Researcher: The target is a HEPN domain-containing protein from Verrucomicrobiota, possibly just one domain of it: MGVELYPTVRAWLTRARNDLANAEFTAGHRSDLFDTVVYHCQQAAEKAMKSYLVSEGLAIPKTHDVGKLVELAAAKHAEFSRLQQIADAITPLATEFRYPADDEAPMPTAQQTHDALAAARRIYEFVLSVLPAETHPV

The starting design is an 80-residue minibinder: HSFRERIREEIEDLEDELEDAESMLRRLRRLLEKAREAIRASGGDPGDRAYYEFLARVIRKLERRIRALRAEIRFLRSLL

Folding the sequences together gives this model.
């Protein structure tokens, strides 16, 4: 990865870190907002994966499918395939809340929220582990 | 020609969104099938049923969005 990409990769990672931090804070303080928590978990994972794809010089895909982003990353770095199951599980969480008003979704349970946080954290931390320290958020 | 060019550009944008939505729908349907198998394997665990129902709701929302995209594309094409 060329150093000219470092600011862009850092920007994506910073946005992912902020979504994860928001999700973790809200989960610890507002059980009535678990739907918001799981939405931010999906967003954190999506942005972390997009930061990796940018680091490979790829165009940012127009997708919210974290499972697909993991498939694309695994073509470049095979160890990403270890994230496939949790990426698939986190993928639908934003769609439930991206398209408002067709029906009212039940609030996620505490277990569903915990699992989403764990998945988002694992994806974010794996992406950090494969990217240069210069791209990591401060 | 400017009007028609704008219509063609909008159609292209909608077709891109439709392709992504259709790809997502295929993935969610695979996940739904795995969720159904998990219910059978667990003997009807309430958590597995809740996850299945969650995926079913997401799929219905996405199917409605796909129908709306197709309808909008058909309408815009009729203006050309």
């Amino acid at each position: 990865m060329g150093v000219e990409l470092y600011p862009t990769v850092r920007a994506w990672l910073t946005r992912a870190r902020n979504d994860l931090a928001n999700a973790e804070f809200t989960a610890g303080h507002r059980s009535d907002l678990f739907d918001t928590v799981v939405y931010h978990c999906q967003q954190a994972a999506e942005k972390a994966m997009k930061s990796y794809l940018v680091s490979e010089g790829l165009a940012i895909p127009k997708t919210h499918d974290v499972g697909k982003l993991v498939e694309l990353a695994a073509a470049k770095h095979a160890e990403f395939s270890r994230l496939q199951q949790i990426a698939d599980a986190i993928t639908p969480l934003a769609t439930e809340f991206r398209y408002p008003a067709d029906d009212e979704a039940p609030m996620p349970t505490a277990q569903q929220t915990h699992d989403a946080l764990a998945a988002a954290r694992r994806i974010y931390e794996f992406v950090l582990s494969v990217l240069p320290a210069e791209t990591h958020p401060v | 020609h400017s009007f028609r060019e704008r219509i063609r550009e909008e159609i292209e944008d909608l077709e891109d969104e439709l392709e992504d939505a259709e790809s997502m729908l295929r993935r969610l349907r695979r996940l739904l099938e795995k969720a159904r198998e998990a219910i059978r394997a667990s003997g009807g665990d309430p958590g597995d049923r809740a996850y299945y129902e969650f995926l079913a709701r997401v799929i219905r929302k996405l199917e409605r969005r796909i129908r709306a995209l197709r309808a909008e594309i058909r309408f815009l094409r009729s203006l050309l």

Where do they meet?

Modeller: The binder's first helix lies against the target's Lys62 to Asp65 loop and nearby helical residues, including Glu71, Asp88 and Thr91. Its second helix covers the target's Pro92 to Glu96 stretch and reaches a loop carrying Tyr99. Every structure and binding effect here, however plausible, is computed rather than measured.

Researcher: Would Met24Ile be a step backward for this binder?

Modeller: No, a large step forward in predicted binding. Both side chains sit on the first helix against the target's His64, Asp65 and Thr91. The binder's Asp20 gains a hydrogen bond to the His64 backbone, and its Lys61 meets the target's Tyr99. Shorter, stiffer isoleucine may let the helices settle more snugly. This becomes the working design.

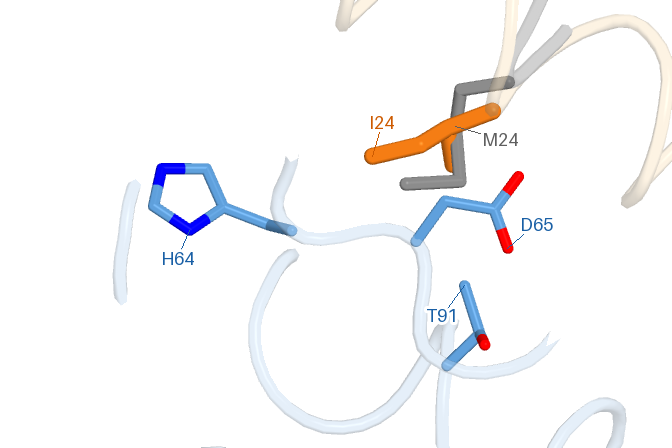
Met24Ile beside the target's His64, Asp65 and Thr91, with the old side chain gray, the new one orange and target residues blue. Throughout, dashed lines are the polar contacts of just the one model drawn; the text follows the consensus of the predictions, so the two can differ.

Researcher: Sort Phe75Arg into one of three bins: stronger binder, weaker binder, or no change.

Modeller: Stronger binder, as modelled. Neither residue at this second-helix position keeps contact with the target, so the interface doesn't explain the gain. Arginine joins Ile24 in the working design.

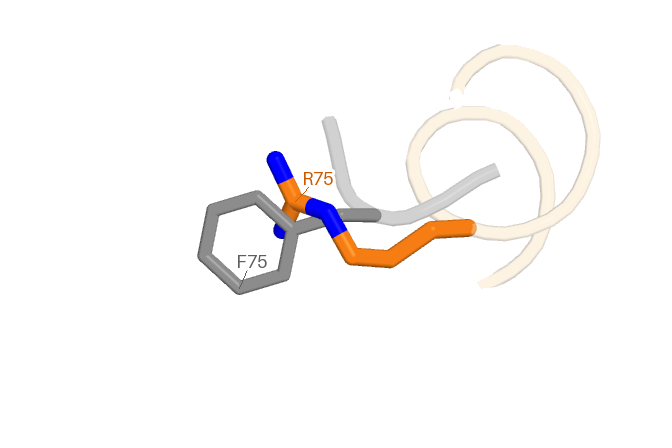
Phe75Arg, with no target residue near enough to be drawn.

Researcher: Choose one label for Ser23Ala: beneficial, detrimental, or neutral.

Modeller: Detrimental, and heavily so in the prediction. Ser23, on the first helix, hydrogen-bonds to the target's Asp65, which alanine only grazes. The binder's Lys61 also leaves the target's Glu96. The hydroxyl probably matters because an acidic group shielded from water needs polar partners. Serine stays.

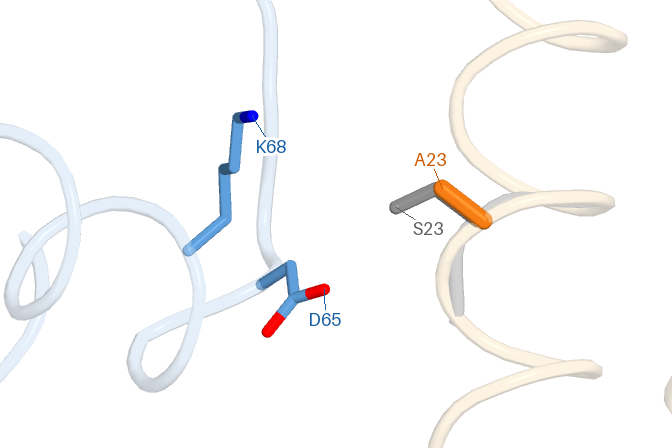
Ser23Ala with the target's Asp65 and Lys68.

Researcher: Describe the change in predicted affinity resulting from Arg65Trp.

Modeller: Predicted affinity falls. The binder's Arg65, on the second helix, rests against the target's Tyr99. Tryptophan keeps that contact and adds Pro100, so broader contact is no guarantee of improvement. A flexible, positive side chain may suit the tyrosine ring better than a rigid, bulky one. Arginine remains.

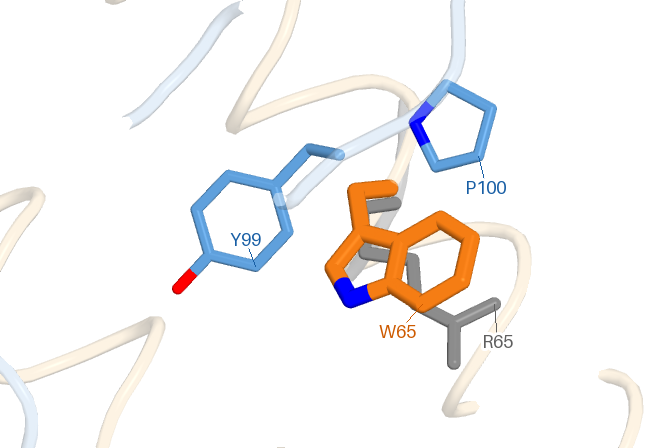
Arg65Trp with the target's Tyr99 and Pro100.

Researcher: Is Arg27Gln something I'd regret ordering, binding-wise?

Modeller: Probably; predicted binding gets much worse. From the first helix, Arg27 forms salt bridges with the target's Asp65, Glu71 and Asp88 and lies against Gly67. With glutamine, the binder has no reliable placement, so its new contacts can't be described. A shorter, neutral amide presumably can't satisfy that acidic cluster. The replacement is dropped.

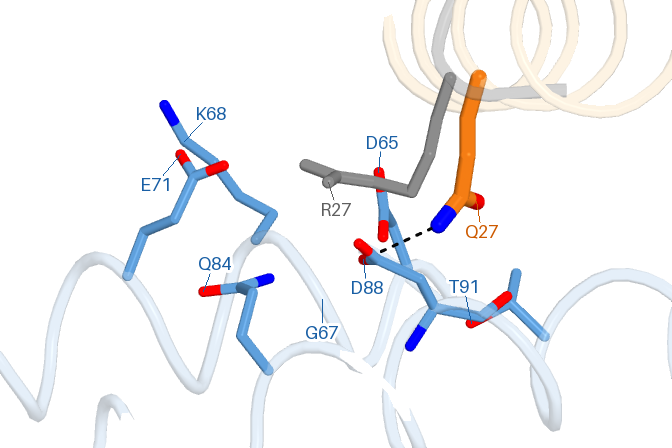
Arg27Gln with target residues including Asp65, Glu71 and Asp88.

Researcher: Does the Phe54Trp variant enhance binding to the target?

Modeller: No, predicted binding is essentially unaltered. Either ring, projecting from the second helix, lies on the target's Pro92 and Leu93. The binder's Leu31 and Leu55 pick up contact with Pro92, without evident benefit. This nonpolar patch seems to accept a larger aromatic without rewarding it, and phenylalanine stays.

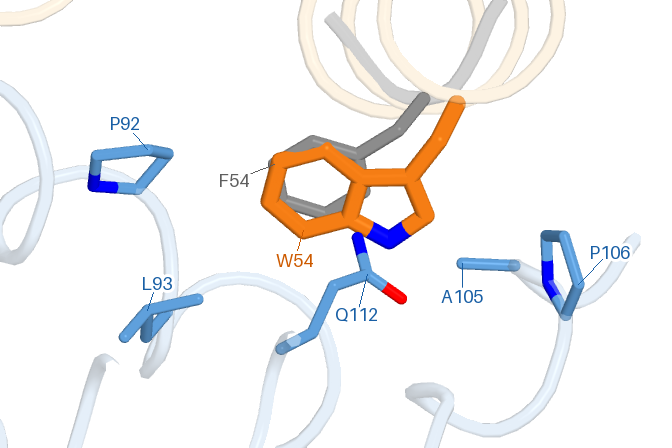
Phe54Trp with the target's Pro92, Leu93 and neighbouring residues.

Researcher: Would Arg27Phe set this binder back?

Modeller: Yes, modelled binding worsens sharply. Arginine's salt bridges to the target's Asp65, Glu71 and Asp88 are impossible for phenylalanine, and again the binder's position becomes uncertain. Bulk apparently can't stand in for a positive charge among those acids. The working design keeps Arg27.

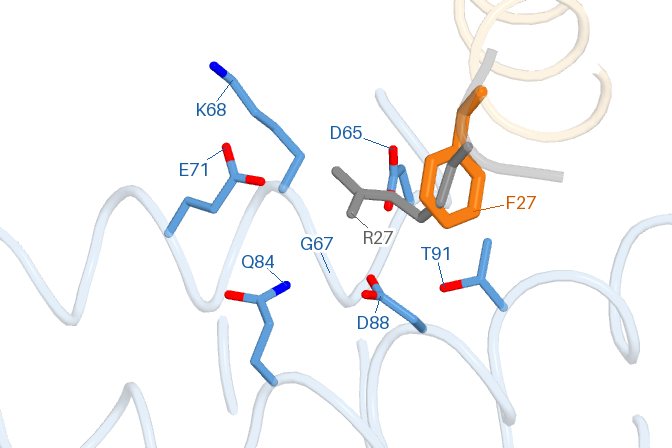
Arg27Phe with target residues including Asp65, Glu71 and Asp88.

Researcher: Where does Leu31Glu belong: stronger binder, weaker binder, or no change?

Modeller: Weaker binder, by prediction. Leu31, a helical turn beyond Arg27, leans on the target's Asp88. Glutamate still touches it but brings negative charge close to negative charge, which likely causes repulsion. The binder's Lys61 also loses contact with the target's Tyr99. Leucine is retained.

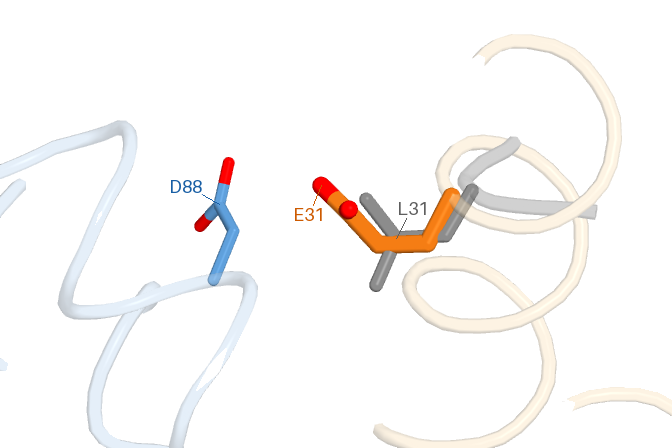
Leu31Glu with the target's Asp88.

Researcher: Would you label Glu17Val beneficial, detrimental, or neutral?

Modeller: Strongly detrimental, as computed. Glu17, on the first helix, only brushes the target's Tyr99, and valine makes no lasting contact. So small a change hardly explains so large a loss. Valine's poorer helix-forming tendency could contribute, but that is conjecture. Glutamate stays.

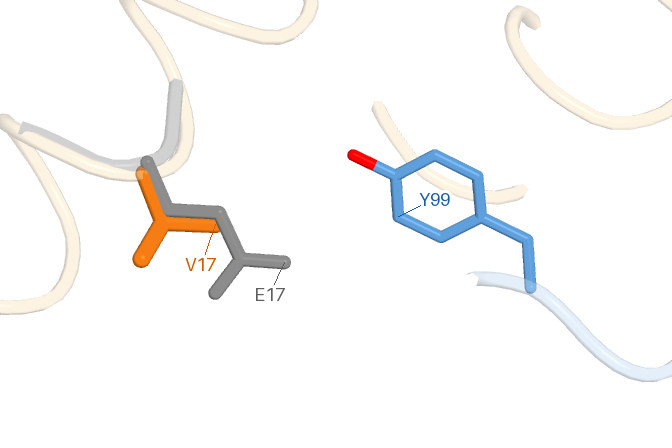
Glu17Val with the target's Tyr99.

Researcher: What happens to predicted affinity with Val58Gln?

Modeller: Predicted affinity holds steady. Val58, on the second helix, sits against the target's Thr95. Glutamine preserves that and hydrogen-bonds to Glu96, including its backbone, while the binder's Arg57 shifts from the target's Pro106 to Glu96. The new bonds may merely repay the cost of taking polar groups out of water. Valine remains in the working design.

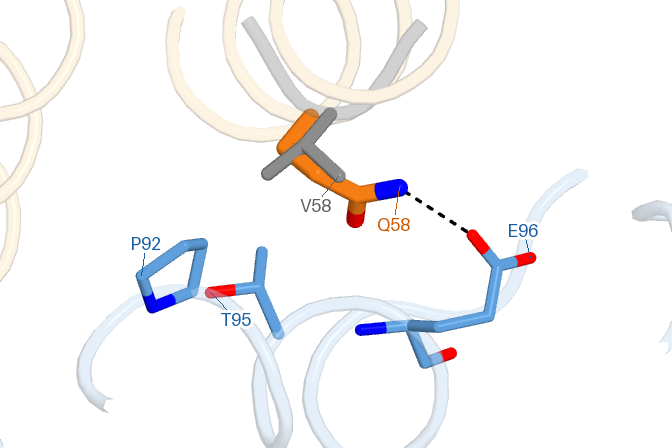
Val58Gln with the target's Pro92, Thr95 and Glu96.

Researcher: Would I regret ordering Arg27Ser?

Modeller: Probably; binding is expected to get far worse. Serine manages a hydrogen bond to the target's Asp65, but arginine's salt bridges and its reach to Glu71 and Asp88 are gone. The binder's Lys61 loses the target's Glu96 too. Together with glutamine and phenylalanine, this suggests the position needs a long, positively charged side chain. Arg27 stays.

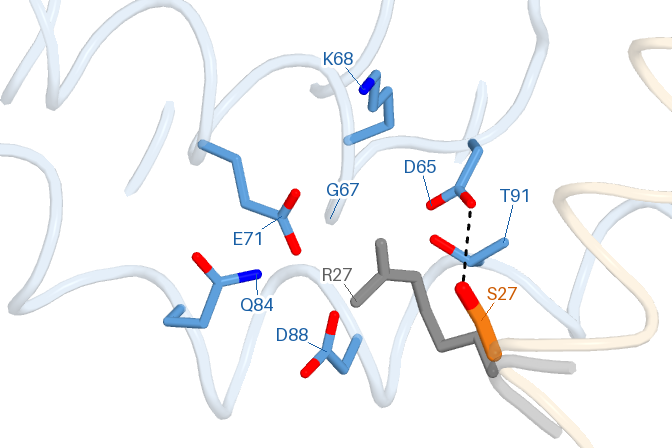
Arg27Ser with target residues including Asp65, Glu71 and Asp88.

Researcher: Does Phe54Met enhance binding?

Modeller: No, it reduces predicted binding. Phenylalanine spans the target's Pro92 and Leu93, whereas methionine touches only Pro92. The binder's Lys61 also trades the target's Tyr99 for Ala101. Since tryptophan covers both Pro92 and Leu93 and holds level, a broad ring seems the better match here. Phenylalanine is kept.

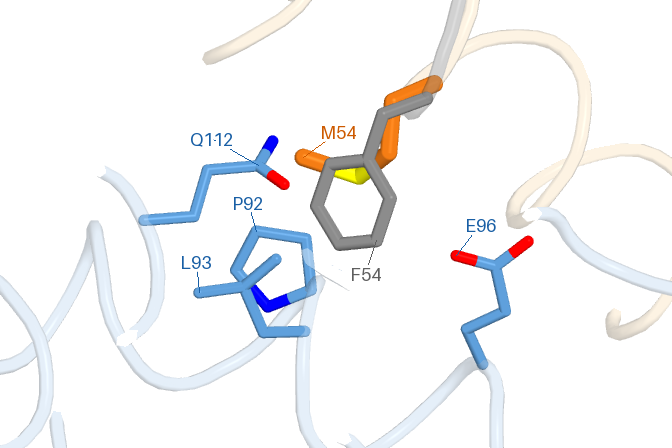
Phe54Met with target residues including Pro92 and Leu93.

Researcher: Would Leu28Thr be a step backward?

Modeller: No, the prediction makes it a step forward. Leu28, on the first helix, presses on the target's Pro92, which threonine scarcely reaches. Yet other binder residues gain contacts with the target: Asp20 with His64, Arg27 with Thr91, and Leu31 with Ala89. Less bulk may let the helix seat more closely. Thr28 enters the working design alongside Ile24 and Arg75.

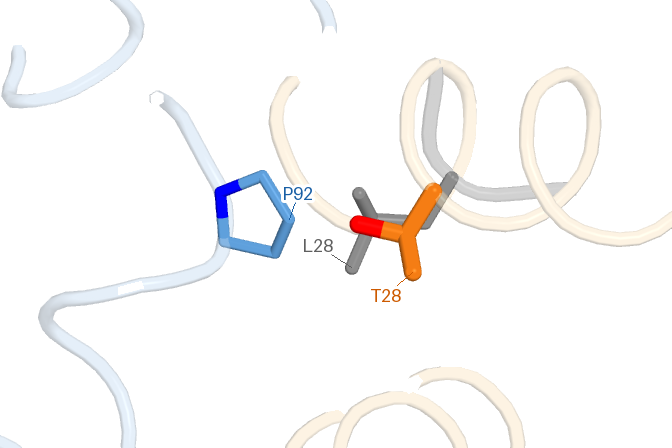
Leu28Thr with the target's Pro92.

Researcher: Which bin takes Ile39Val: stronger, weaker, or no change?

Modeller: No change is predicted. Neither side chain at this first-helix position engages the target. Elsewhere, the binder's Arg64 gains a salt bridge with the target's Asp102, while its Asp20 loses some contact with the target's His64. Trimming one carbon away from the interface appears to matter little, and isoleucine stays.

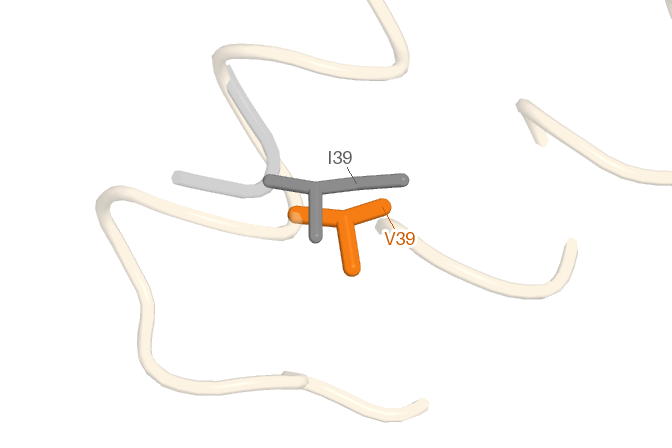
Ile39Val, with no target residue near enough to be drawn.

Researcher: Choose a label for Asp16Asn: beneficial, detrimental, or neutral.

Modeller: Neutral, as modelled. Asp16, on the first helix, forms a salt bridge with the target's Lys62, which uncharged asparagine merely skims. The binder's Lys61 also loses its hydrogen bond to the target's Tyr99 backbone. This salt bridge seems to contribute little, perhaps because water competes for both charges. Aspartate remains.

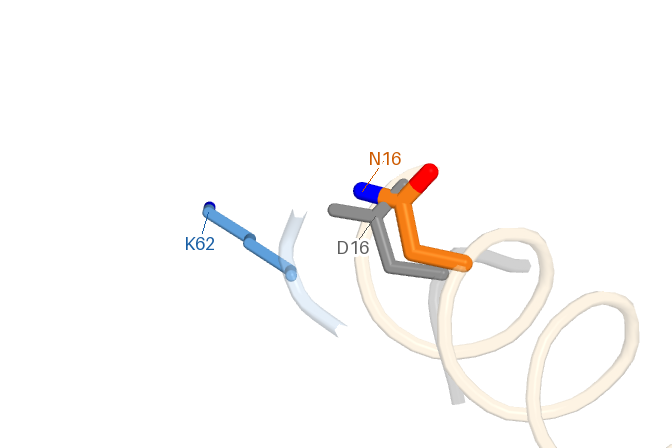
Asp16Asn with the target's Lys62.

Researcher: Describe how Leu31Ala changes predicted affinity.

Modeller: Predicted affinity falls. In the working design, Leu31 now covers the target's Asp88, Ala89 and Pro92, and alanine keeps hold of none of them. Taken with the glutamate result, this suggests the position wants a sizeable, uncharged side chain. Leucine stays.

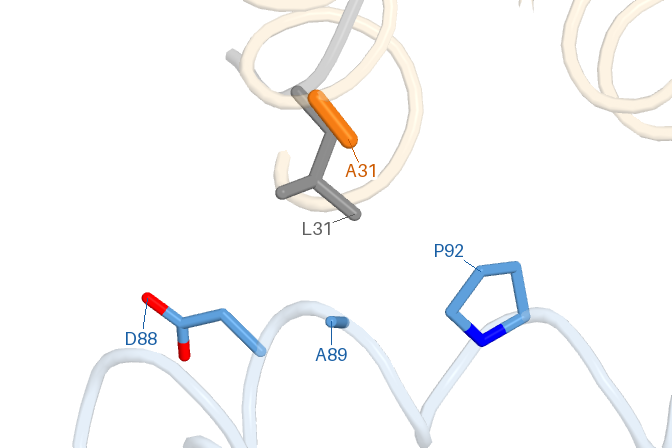
Leu31Ala with the target's Asp88, Ala89 and Pro92.

Researcher: Is Arg60Tyr an order I'd regret?

Modeller: Not really; computed binding is about the same. Neither arginine nor tyrosine at this second-helix position has a persistent partner on the target, which fits the indifference to swapping a charge for a ring. The replacement isn't carried forward.

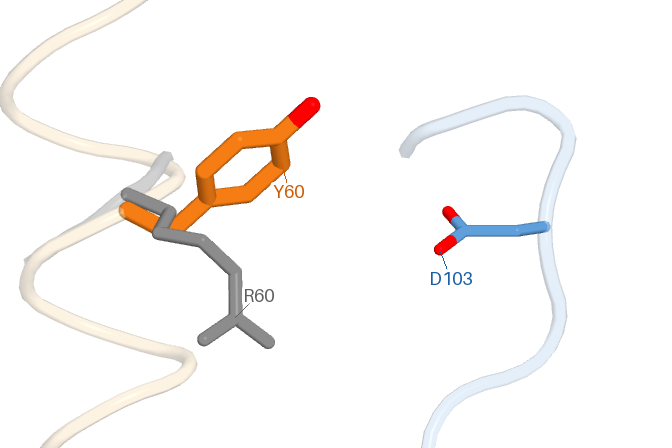
Arg60Tyr with the target's Asp103.

Researcher: Does the Ala21Ser variant enhance binding?

Modeller: No, binding is predicted to be practically unaltered. Ala21, on the first helix, has no stable target contact, and serine just grazes the target's Tyr99. The added hydroxyl finds no hydrogen-bond partner on the target, so it probably has little to offer. Alanine stays.

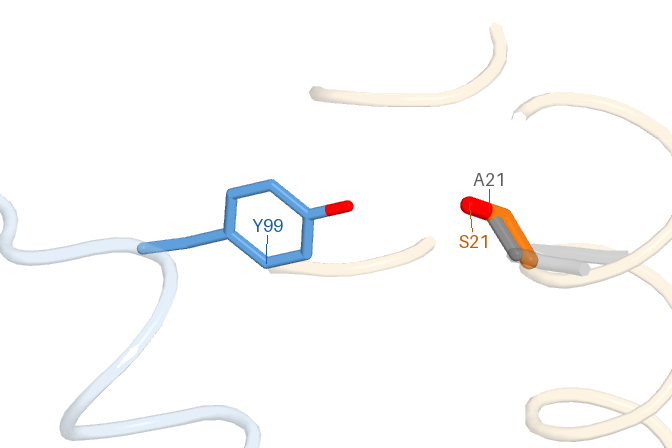
Ala21Ser with the target's Tyr99.

Researcher: Which design comes out best overall?

Modeller: The one carrying Met24Ile, Leu28Thr and Phe75Arg. It is predicted to bind far better than the start, with a confidently modelled interface. Its sequence is: HSFRERIREEIEDLEDELEDAESILRRTRRLLEKAREAIRASGGDPGDRAYYEFLARVIRKLERRIRALRAEIRRLRSLL

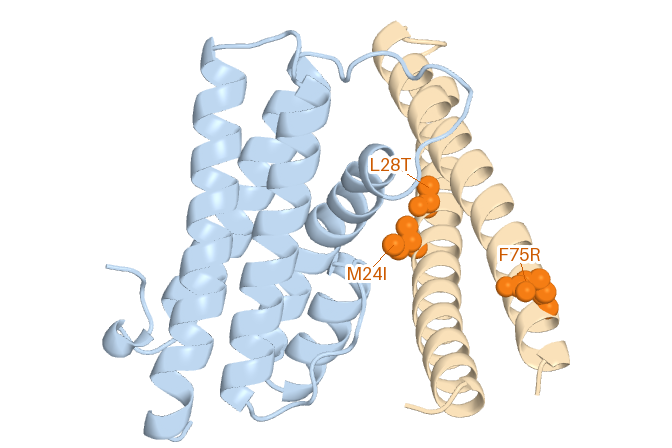
The final complex, with the target pale blue, the binder pale orange and side chains that differ from the start as orange spheres.

Researcher: So what does this target want from a binder?

Modeller: The predictions favor a first helix that answers the target's acidic cluster. That means arginine at binder position 27, bridging Asp65, Glu71 and Asp88, and serine at 23, offering a hydroxyl to Asp65. Around them, they favor compact, branched isoleucine at 24 against the target's His64 and Thr91, threonine over bulkier leucine at 28, and leucine at 31 across Asp88, Ala89 and Pro92.

On the second helix, they favor an aromatic ring at 54 by the target's Leu93 and arginine at 65 against Tyr99, while 58 accepts valine or glutamine. The binder's Asp20 holds the target's Thr63 and His64, and its Lys61 holds Glu96 and Tyr99, though neither is tested by replacement. Glu17 and Arg75 are preferred for reasons the contacts leave unclear, and positions 16, 21, 39 and 60 tolerate the replacements tried.

The predictions argue against removing the charge at 27 or the hydroxyl at 23, putting an acid or a tiny side chain at 31, giving up the ring at 54, and placing valine at 17 or tryptophan at 65.